# Notebook: a minibinder against a Mucilaginibacter DUF4397 domain-containing protein

The target is a DUF4397 domain-containing protein from Mucilaginibacter.

Target sequence: MARLFSIGVNYYNATSYTCTIQLSGPTSHTITVAPGTTGSFGPITPGQYTVGIYTTGPGTYNYHLDGGGNSPTFINNDNGHGALYSINAQDNLTVGITN

Starting minibinder, the initial reference: SEEEEEEFEKELKEIFEKAKEVLEELLEKYKDIPKVKEQIEKDIEFIDLILENGPRNLVVNPGAKDEKEKKEEIEEMIEPIIKPIEKLAEEELS

This is the structural model for those sequences.
Amino acid sequence: MARLFSIGVNYYNATSYTCTIQLSGPTSHTITVAPGTTGSFGPITPGQYTVGIYTTGPGTYNYHLDGGGNSPTFINNDNGHGALYSINAQDNLTVGITN
Amino acid sequence: SEEEEEEFEKELKEIFEKAKEVLEELLEKYKDIPKVKEQIEKDIEFIDLILENGPRNLVVNPGAKDEKEKKEEIEEMIEPIIKPIEKLAEEELS
Repeated sequence: MARLFSIGVNYYNATSYTCTIQLSGPTSHTITVAPGTTGSFGPITPGQYTVGIYTTGPGTYNYHLDGGGNSPTFINNDNGHGALYSINAQDNLTVGITN
Repeated sequence: SEEEEEEFEKELKEIFEKAKEVLEELLEKYKDIPKVKEQIEKDIEFIDLILENGPRNLVVNPGAKDEKEKKEEIEEMIEPIIKPIEKLAEEELS
């Protein structure tokens, strides 16, 4: 059995605009991510989350949600102003935005 | 057509507006429990951002889907936003 020392969220915003990352579930977490930055936050409580990613700028973006342990890893290059994802987070997540 | 896209936008906004109404009721109920209040306020702020910018172009889980399926998935995503709040409040009061 793999042992988790902490479960958290790694993030990156490779766009020219501020984005908001929201996790809503067993606990809720909101961060505002400046253009061109990376970071992490945590711990988060394992469980079912709705993950939201939204930008303030015009145009279309690619959104990525990876990890979560028992859930399949997804890389999503869809375009749009924002994204909502459902995930059962049991391991570290990565949330990303590119243009 | 633009008319169909605008009606779909209105339908999606209604889902988020109803969720916000529930969160506002929960906020009044739990406003004196700091951790619960903070969680509700974060959820409301995100819903307001979605409403302000328009939800019709929102990407919802990967995969090809029609408007009915997208709407249903959004409705299911409201549950993880609202349902944990009562449990969190119970934990804080116990």

Every complex here is a computer model, and every binding outcome is a prediction computed from such models, not a measurement.

## 1. F to Y at position 46, P to I at position 84

The model says F to Y at position 46 combined with P to I at position 84 greatly weakens the interface with the target. In the reference, binder F46 on helix 2 lies against target Q22, G52, Y54 and L84. Y46 keeps G52 and Y54 and gains a hydrogen bond to the backbone of A83, but loses Q22 and L84. On helix 3, binder P84 touches target G25 and P26, while I84 touches S28 instead. Tyrosine's added hydroxyl may suit this greasy patch poorly, but the pair leaves the blame unassigned. The starting design stays the reference.

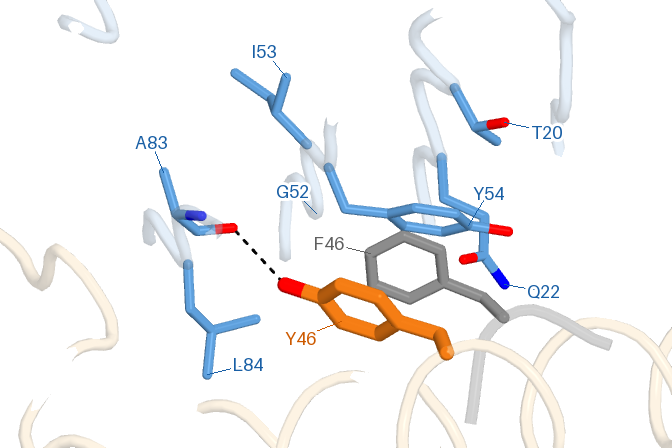
Binder F46Y in close-up, old side chain gray and new one orange, with target residues including Q22, G52, Y54, A83 and L84 in blue. These views use one predicted model apiece and draw its polar contacts as dashes; the text counts only contacts that most of the models share.

## 2. V to E at position 59

Here is the call for V to E at position 59: predicted binding is flat. Binder V59 sits in the loop between helices 2 and 3, where its side chain touches target D78 and A83 and its backbone pairs with the backbones of G82 and L84. E59 keeps all of these contacts, although its negative charge now lies close to that of D78. The intact backbone pairing probably matters more here than the side chain. The reference does not change.

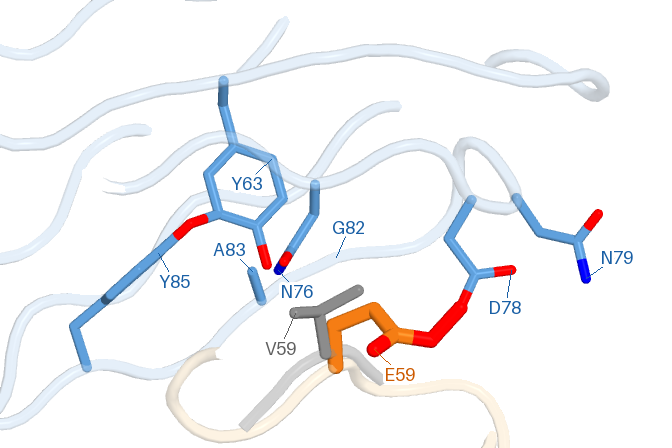
Binder V59E in close-up, with target N76, D78, G82 and A83 among the residues drawn.

## 3. L to Q at position 58

Predicted binding by the L to Q mutant at position 58 trails that of the reference by a wide margin. Binder L58, in the same loop, nestles against target Y54, G82 and L84. With Q58 the model does not settle on a placement it trusts, so no replacement contacts can be read. A likely reason is polarity: glutamine's amide is a poor substitute for a greasy side chain beside Y54 and L84. The substitution is dropped.

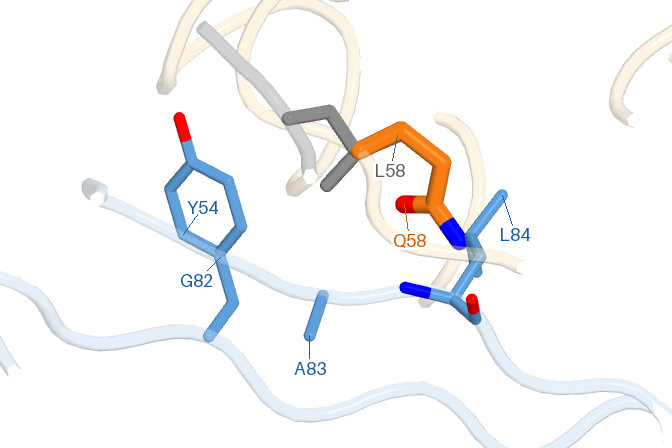
Binder L58Q laid onto the earlier design's pose, with target Y54, G82, A83 and L84.

## 4. F to Y at position 16, L to H at position 49

So here's the deal with the mutant carrying F to Y at position 16 and L to H at position 49: it is predicted to bind the target far worse. In the reference, binder F16 on helix 1 rests on target L84, and binder L49 on helix 2 covers T20 and Y54. Neither Y16 nor H49 has a trustworthy modeled position. Both substitutions add polarity to hydrophobic side chains, which may be the problem, but the trial cannot say which one does the harm. The reference stands.

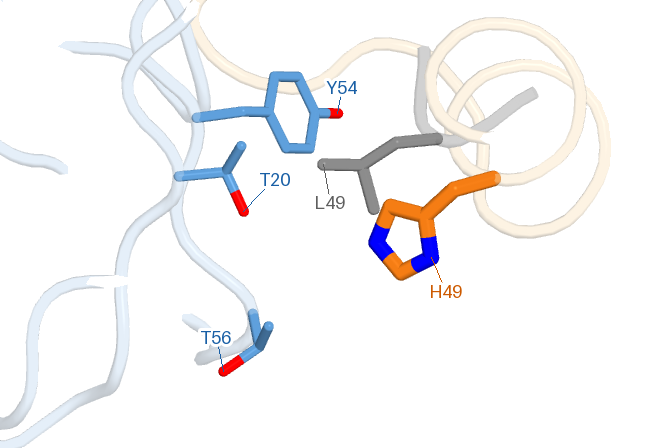
Binder L49H laid onto the earlier design's pose, with target T20, Y54 and T56.

## 5. I to P at position 81

In the mutant with I to P at position 81, predicted recognition of the target is much poorer. Binder I81 faces the target from helix 3, touching S24 and T50. P81 holds no consistent contact with the target. Losses spread further: binder F16 leaves target L84, Q39 loses its hydrogen bond to S28, and P84 leaves G25. Proline is often awkward within a helix, so a local disturbance is plausible, though this same helix already holds prolines at 80 and 84. The starting design remains the reference.

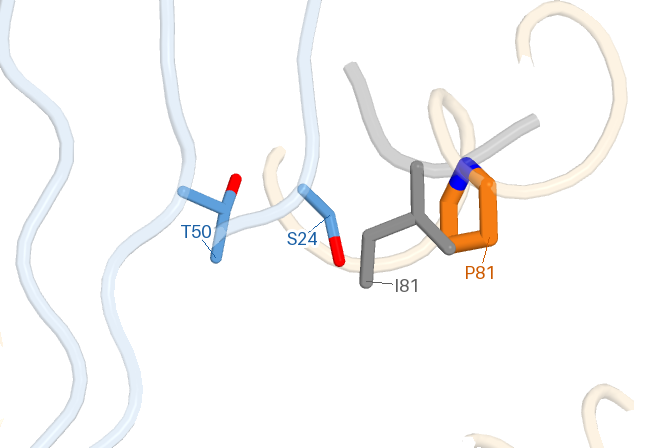
Binder I81P in close-up, with target S24 and T50.

## 6. F to Y at position 46, V to T at position 60

Against the target, the mutant with F to Y at position 46 and V to T at position 60 is predicted to perform far worse than the reference. Binder F46 again starts out against target Q22, G52, Y54 and L84, whereas V60, in the loop, only grazes L84. The model gives neither new side chain a reliable position. Since V60 contributes so little contact, the tyrosine is the likelier culprit, but without F46Y alone that stays a suspicion. Neither substitution is kept.

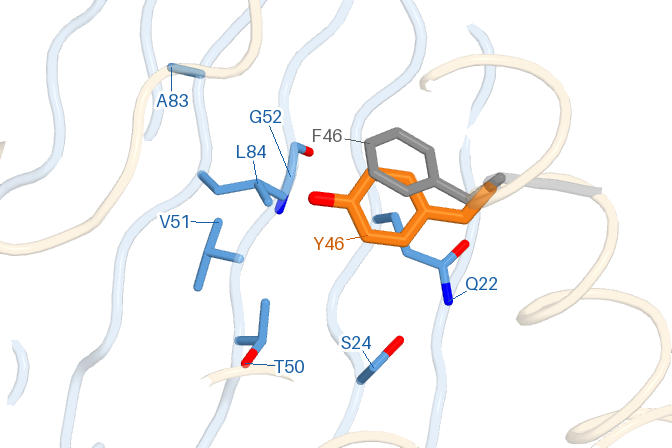
Binder F46Y laid onto the earlier design's pose, with target Q22, G52, A83 and L84 among the residues drawn.

## 7. P to Y at position 84

The model says P to Y at position 84 weakens the interface with the target. Binder P84, near the end of helix 3, touches target G25 and P26, and Y84 still touches both. The one listed loss is elsewhere: binder Q39 no longer lies against target S28. Tyrosine's greater bulk may be hard to fit here, but the contacts explain little of the drop. The proline stays in the reference.

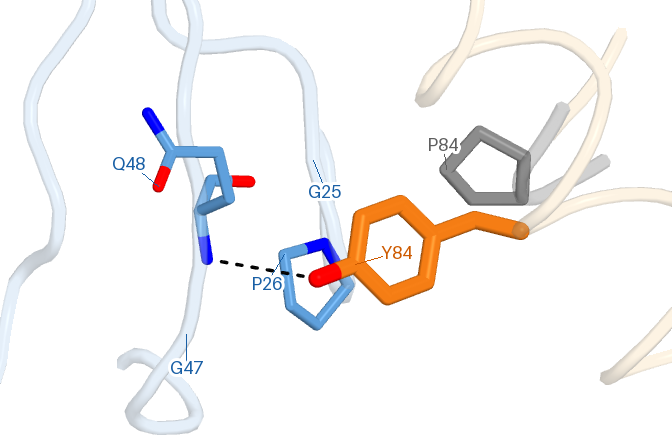
Binder P84Y in close-up, with target G25, P26, G47 and Q48.

## 8. F to K at position 16, L to K at position 58

Here is the call for F to K at position 16 with L to K at position 58: predicted binding is sharply down. The reference has binder F16 on target L84, and binder L58 against Y54, G82 and L84. Neither lysine gets a dependable position in the model. Charged side chains are poor replacements for hydrophobic ones on such a surface, a reading that also fits the loss seen with Q58. The separate cost of K16 remains unknown. The reference is unchanged.

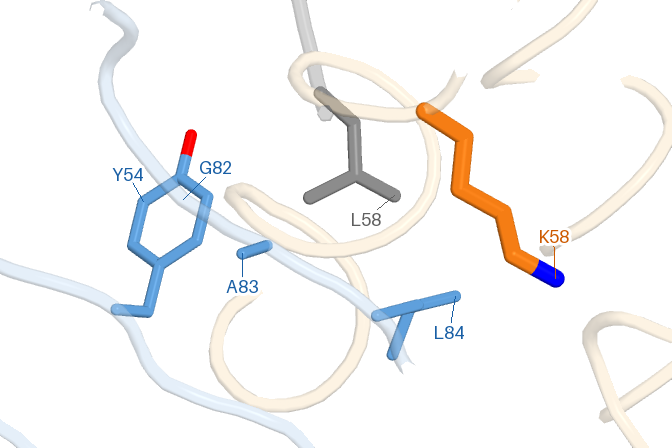
Binder L58K laid onto the earlier design's pose, with target Y54, G82, A83 and L84.

## 9. L to I at position 58

Predicted binding by the L to I mutant at position 58 surpasses that of the reference. Binder I58 keeps L58's contacts with target Y54, G82 and L84 and adds A83. Nearby, binder E45 now reaches target T30, and F46 extends to L23 and S24. Isoleucine is as greasy as leucine but branched differently, so it probably fills the same site with a slightly better fit. This mutant becomes the new reference, and I58 is carried forward.

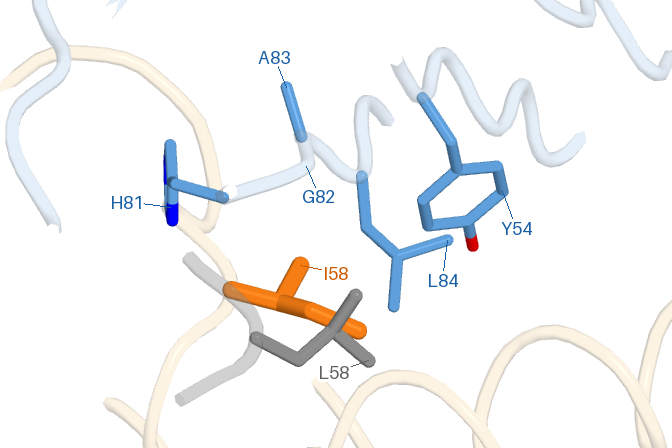
Binder L58I in close-up, with target Y54, H81, G82, A83 and L84.

## 10. I to V at position 50, N to H at position 53

So here's the deal with the mutant carrying I to V at position 50 and N to H at position 53: it is predicted to bind the target better. Both positions are on the binder's helix 2. V50 still rests on target L84, as I50 does, and H53 still rests on target Y54, as N53 does. An aromatic ring at 53 may suit the aromatic Y54, but the contact list shows no difference, and the gain cannot be divided between the two substitutions. The new reference carries I58, V50 and H53.

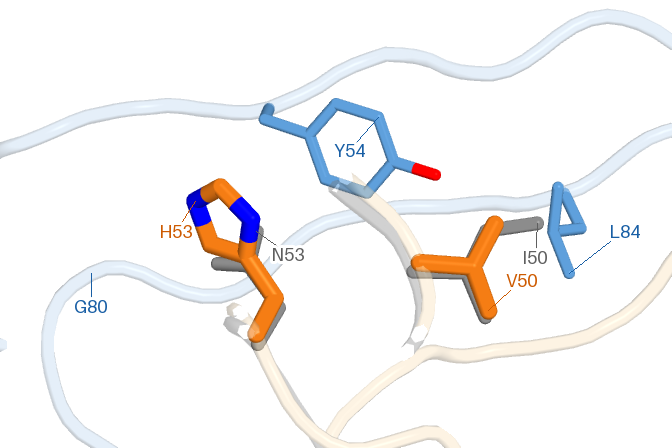
Binder N53H and I50V in close-up, with target Y54, G80 and L84.

## 11. F to L at position 16, P to L at position 62

In the mutant with F to L at position 16 and P to L at position 62, predicted recognition of the target is poorer. In the current reference, binder F16 makes only slight contact with target L84, while P62, in the loop, lies against F74. Neither leucine holds a lasting contact with the target, and binder N61 loses its hydrogen bond to the backbone of S86. The loop's end may be less well placed without P62, though the paired design leaves this open. The reference stays put.

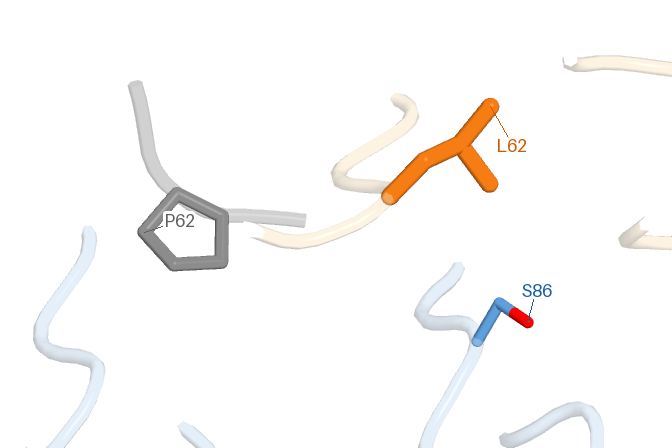
Binder P62L, with the old binder laid onto the new pose, and target S86.

## 12. M to A at position 77

Against the target, the M to A mutant at position 77 is predicted to perform worse than the reference. Binder M77, at the start of helix 3, has a side chain that covers target T50, L84, Y85 and S86, while its backbone hydrogen-bonds to T50. A77 keeps the backbone bond but loses the side-chain contacts. Binder F16 gains contact with target L84, evidently without making up the difference. Alanine is probably too small to cover this patch. M77 remains.

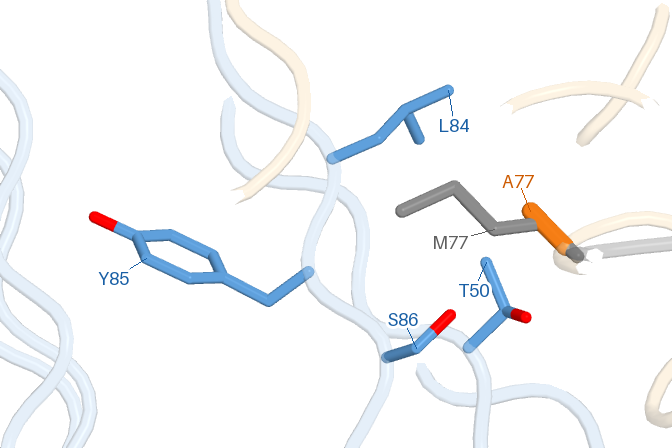
Binder M77A in close-up, with target T50, L84, Y85 and S86.

## 13. V to E at position 59, P to I at position 80

The model says V to E at position 59 combined with P to I at position 80 leaves the interface with the target intact. Binder V59 now touches target N76 and A83; E59 gives up both but keeps its backbone pairing with G82 and L84. On helix 3, I80 holds P80's contacts with target Q48 and Y49 and adds T50. Binder N61 gains a hydrogen bond to S86 and P62 reaches Y85, while P84 leaves P26. These small gains and losses may simply offset one another. The reference is retained.

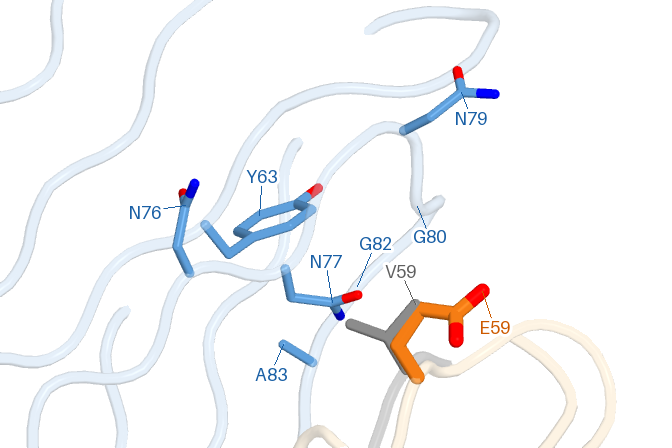
Binder V59E in close-up, with target N76, G82 and A83 among the residues drawn.

## 14. P to I at position 80

Here is the call for P to I at position 80: predicted binding is flat. Tested alone, I80 shows the same pattern as in the pair: target Q48 and Y49 are kept and T50 is added. Binder N61 again gains its hydrogen bond to S86, and P84 again loses P26. The extra hydrophobic contact seems to bring little, perhaps because of that loss. P80 stays in the reference.

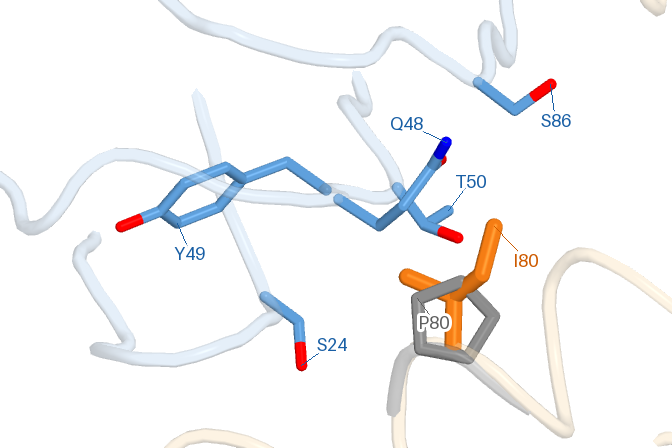
Binder P80I in close-up, with target S24, Q48, Y49, T50 and S86.

## 15. P to I at position 80, L to K at position 88

Predicted binding by the mutant with P to I at position 80 and L to K at position 88 resembles that of the reference. I80 again adds target T50 to Q48 and Y49. Binder L88, toward the end of helix 3, has no lasting contact with the target, and K88 only brushes P26 and T27. Binder N61 gains its bond to S86, but Q39 loses its hydrogen bond to S28 and P84 leaves P26. Position 88 is probably too peripheral for its charge to matter much. The reference holds.

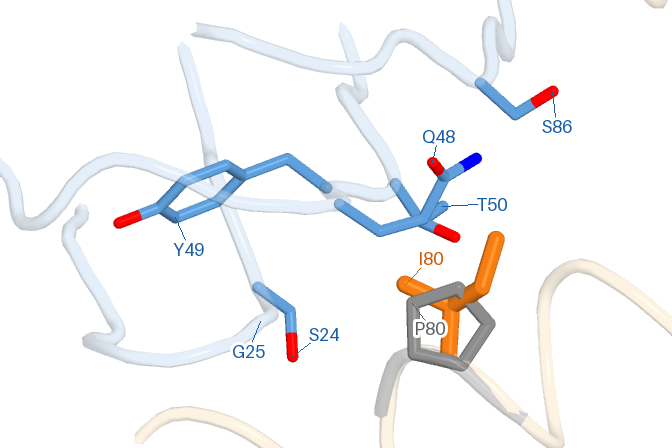
Binder P80I in close-up, with target Q48, Y49, T50 and S86 among the residues drawn.

## 16. M to A at position 77, P to I at position 80

So here's the deal with the mutant carrying M to A at position 77 and P to I at position 80: it is predicted to bind the target worse. A77 keeps its backbone hydrogen bond to target T50 and some contact with that residue, but loses L84, Y85 and S86. I80 gains T50, while binder V50 leaves L84 and P84 leaves P26. Since I80 alone is neutral and A77 alone is harmful, the lost methionine bulk is the likely cause. The reference does not move.

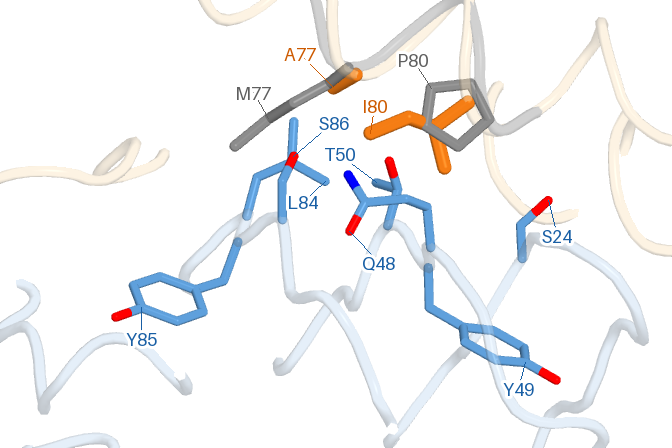
Binder P80I and M77A in close-up, with target Q48, T50, L84, Y85 and S86 among the residues drawn.

## 17. V to E at position 59, I to V at position 85

In the mutant with V to E at position 59 and I to V at position 85, predicted recognition of the target is intact. E59 trades target N76 and A83 for D78, a neighbor of like charge, yet keeps the backbone pairing with G82 and L84. On helix 3, neither I85 nor V85 makes lasting contact with the target. The preserved pairing again offers a plausible reason for the tolerance at 59. The reference remains as it was.

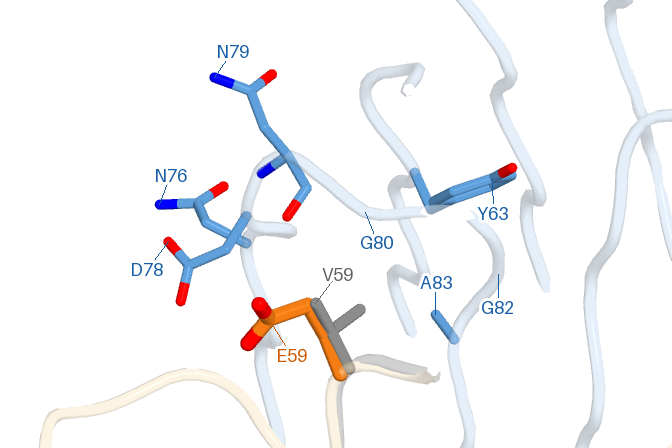
Binder V59E in close-up, with target N76, D78, G82 and A83 among the residues drawn.

## 18. L to F at position 49, V to Y at position 50

Against the target, the mutant with L to F at position 49 and V to Y at position 50 is predicted to perform worse than the reference. F49 keeps L49's contacts with target T20, Q22 and Y54, and Y50 keeps V50's contact with L84. The losses are in the binder's loop: N57 leaves H81, I58 leaves Y54, and V59 loses its backbone bond with G82. New contacts from binder F16 to L84 and from the backbone of E76 to S86 do not compensate. Two larger aromatic side chains may crowd this region, though their effects are not separated. Neither is kept.

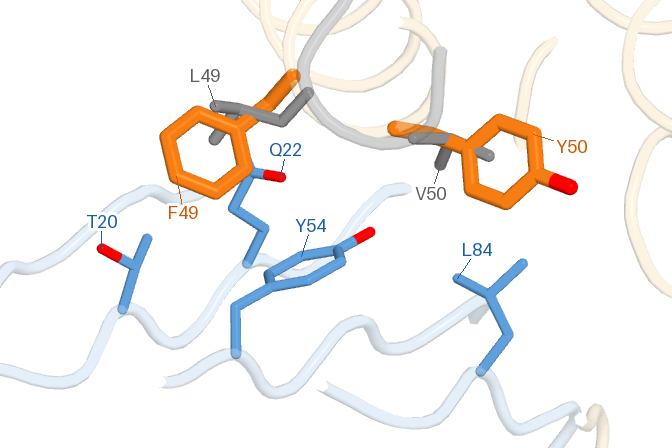
Binder L49F and V50Y in close-up, with target T20, Q22, Y54 and L84.

## The best design

The best design overall is mutant 10, which differs from the start by I50V, N53H and L58I. It is predicted to bind better than the starting design, and its modeled interface is confident.

Final sequence: SEEEEEEFEKELKEIFEKAKEVLEELLEKYKDIPKVKEQIEKDIEFIDLVLEHGPRNIVVNPGAKDEKEKKEEIEEMIEPIIKPIEKLAEEELS

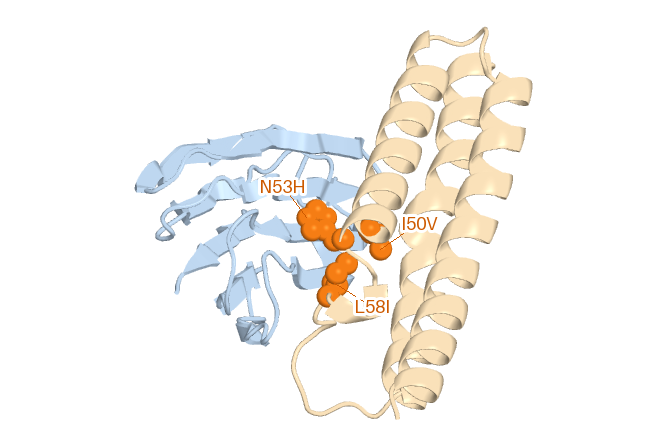
The whole final complex, target pale blue and binder pale orange, with the side chains that differ from the start as orange spheres.

## What this target wants from a binder

The predictions favor a greasy, well-fitted center. Binder position 58 matters most clearly: it needs a hydrophobic side chain against target Y54, G82 and L84, with isoleucine preferred to leucine and glutamine strongly disfavored. Lysine also fails there, though only alongside a change at 16. Position 77 wants methionine's length and bulk over target T50, L84, Y85 and S86; alanine is too little. Position 81 favors isoleucine facing T50, and proline should be avoided there.

Other lessons are less certain. Phenylalanine at 46 looks worth keeping, since both mutants with tyrosine there fare much worse, but each carries a second substitution. Keeping F16, L49 and P62 is likewise prudent rather than proven. Valine at 50 and histidine at 53 are favored as a pair, over target L84 and Y54. At 84, proline is preferred to tyrosine.

The loop's backbone pairing with target G82 and L84 is worth protecting. While it holds, position 59 accepts valine or glutamate. Position 80 accepts proline or isoleucine, and 85 and 88 appear to matter little. Binder Q39 and D43 offer polar partners to target S24 and S28, but no substitution tests them, so their importance remains open.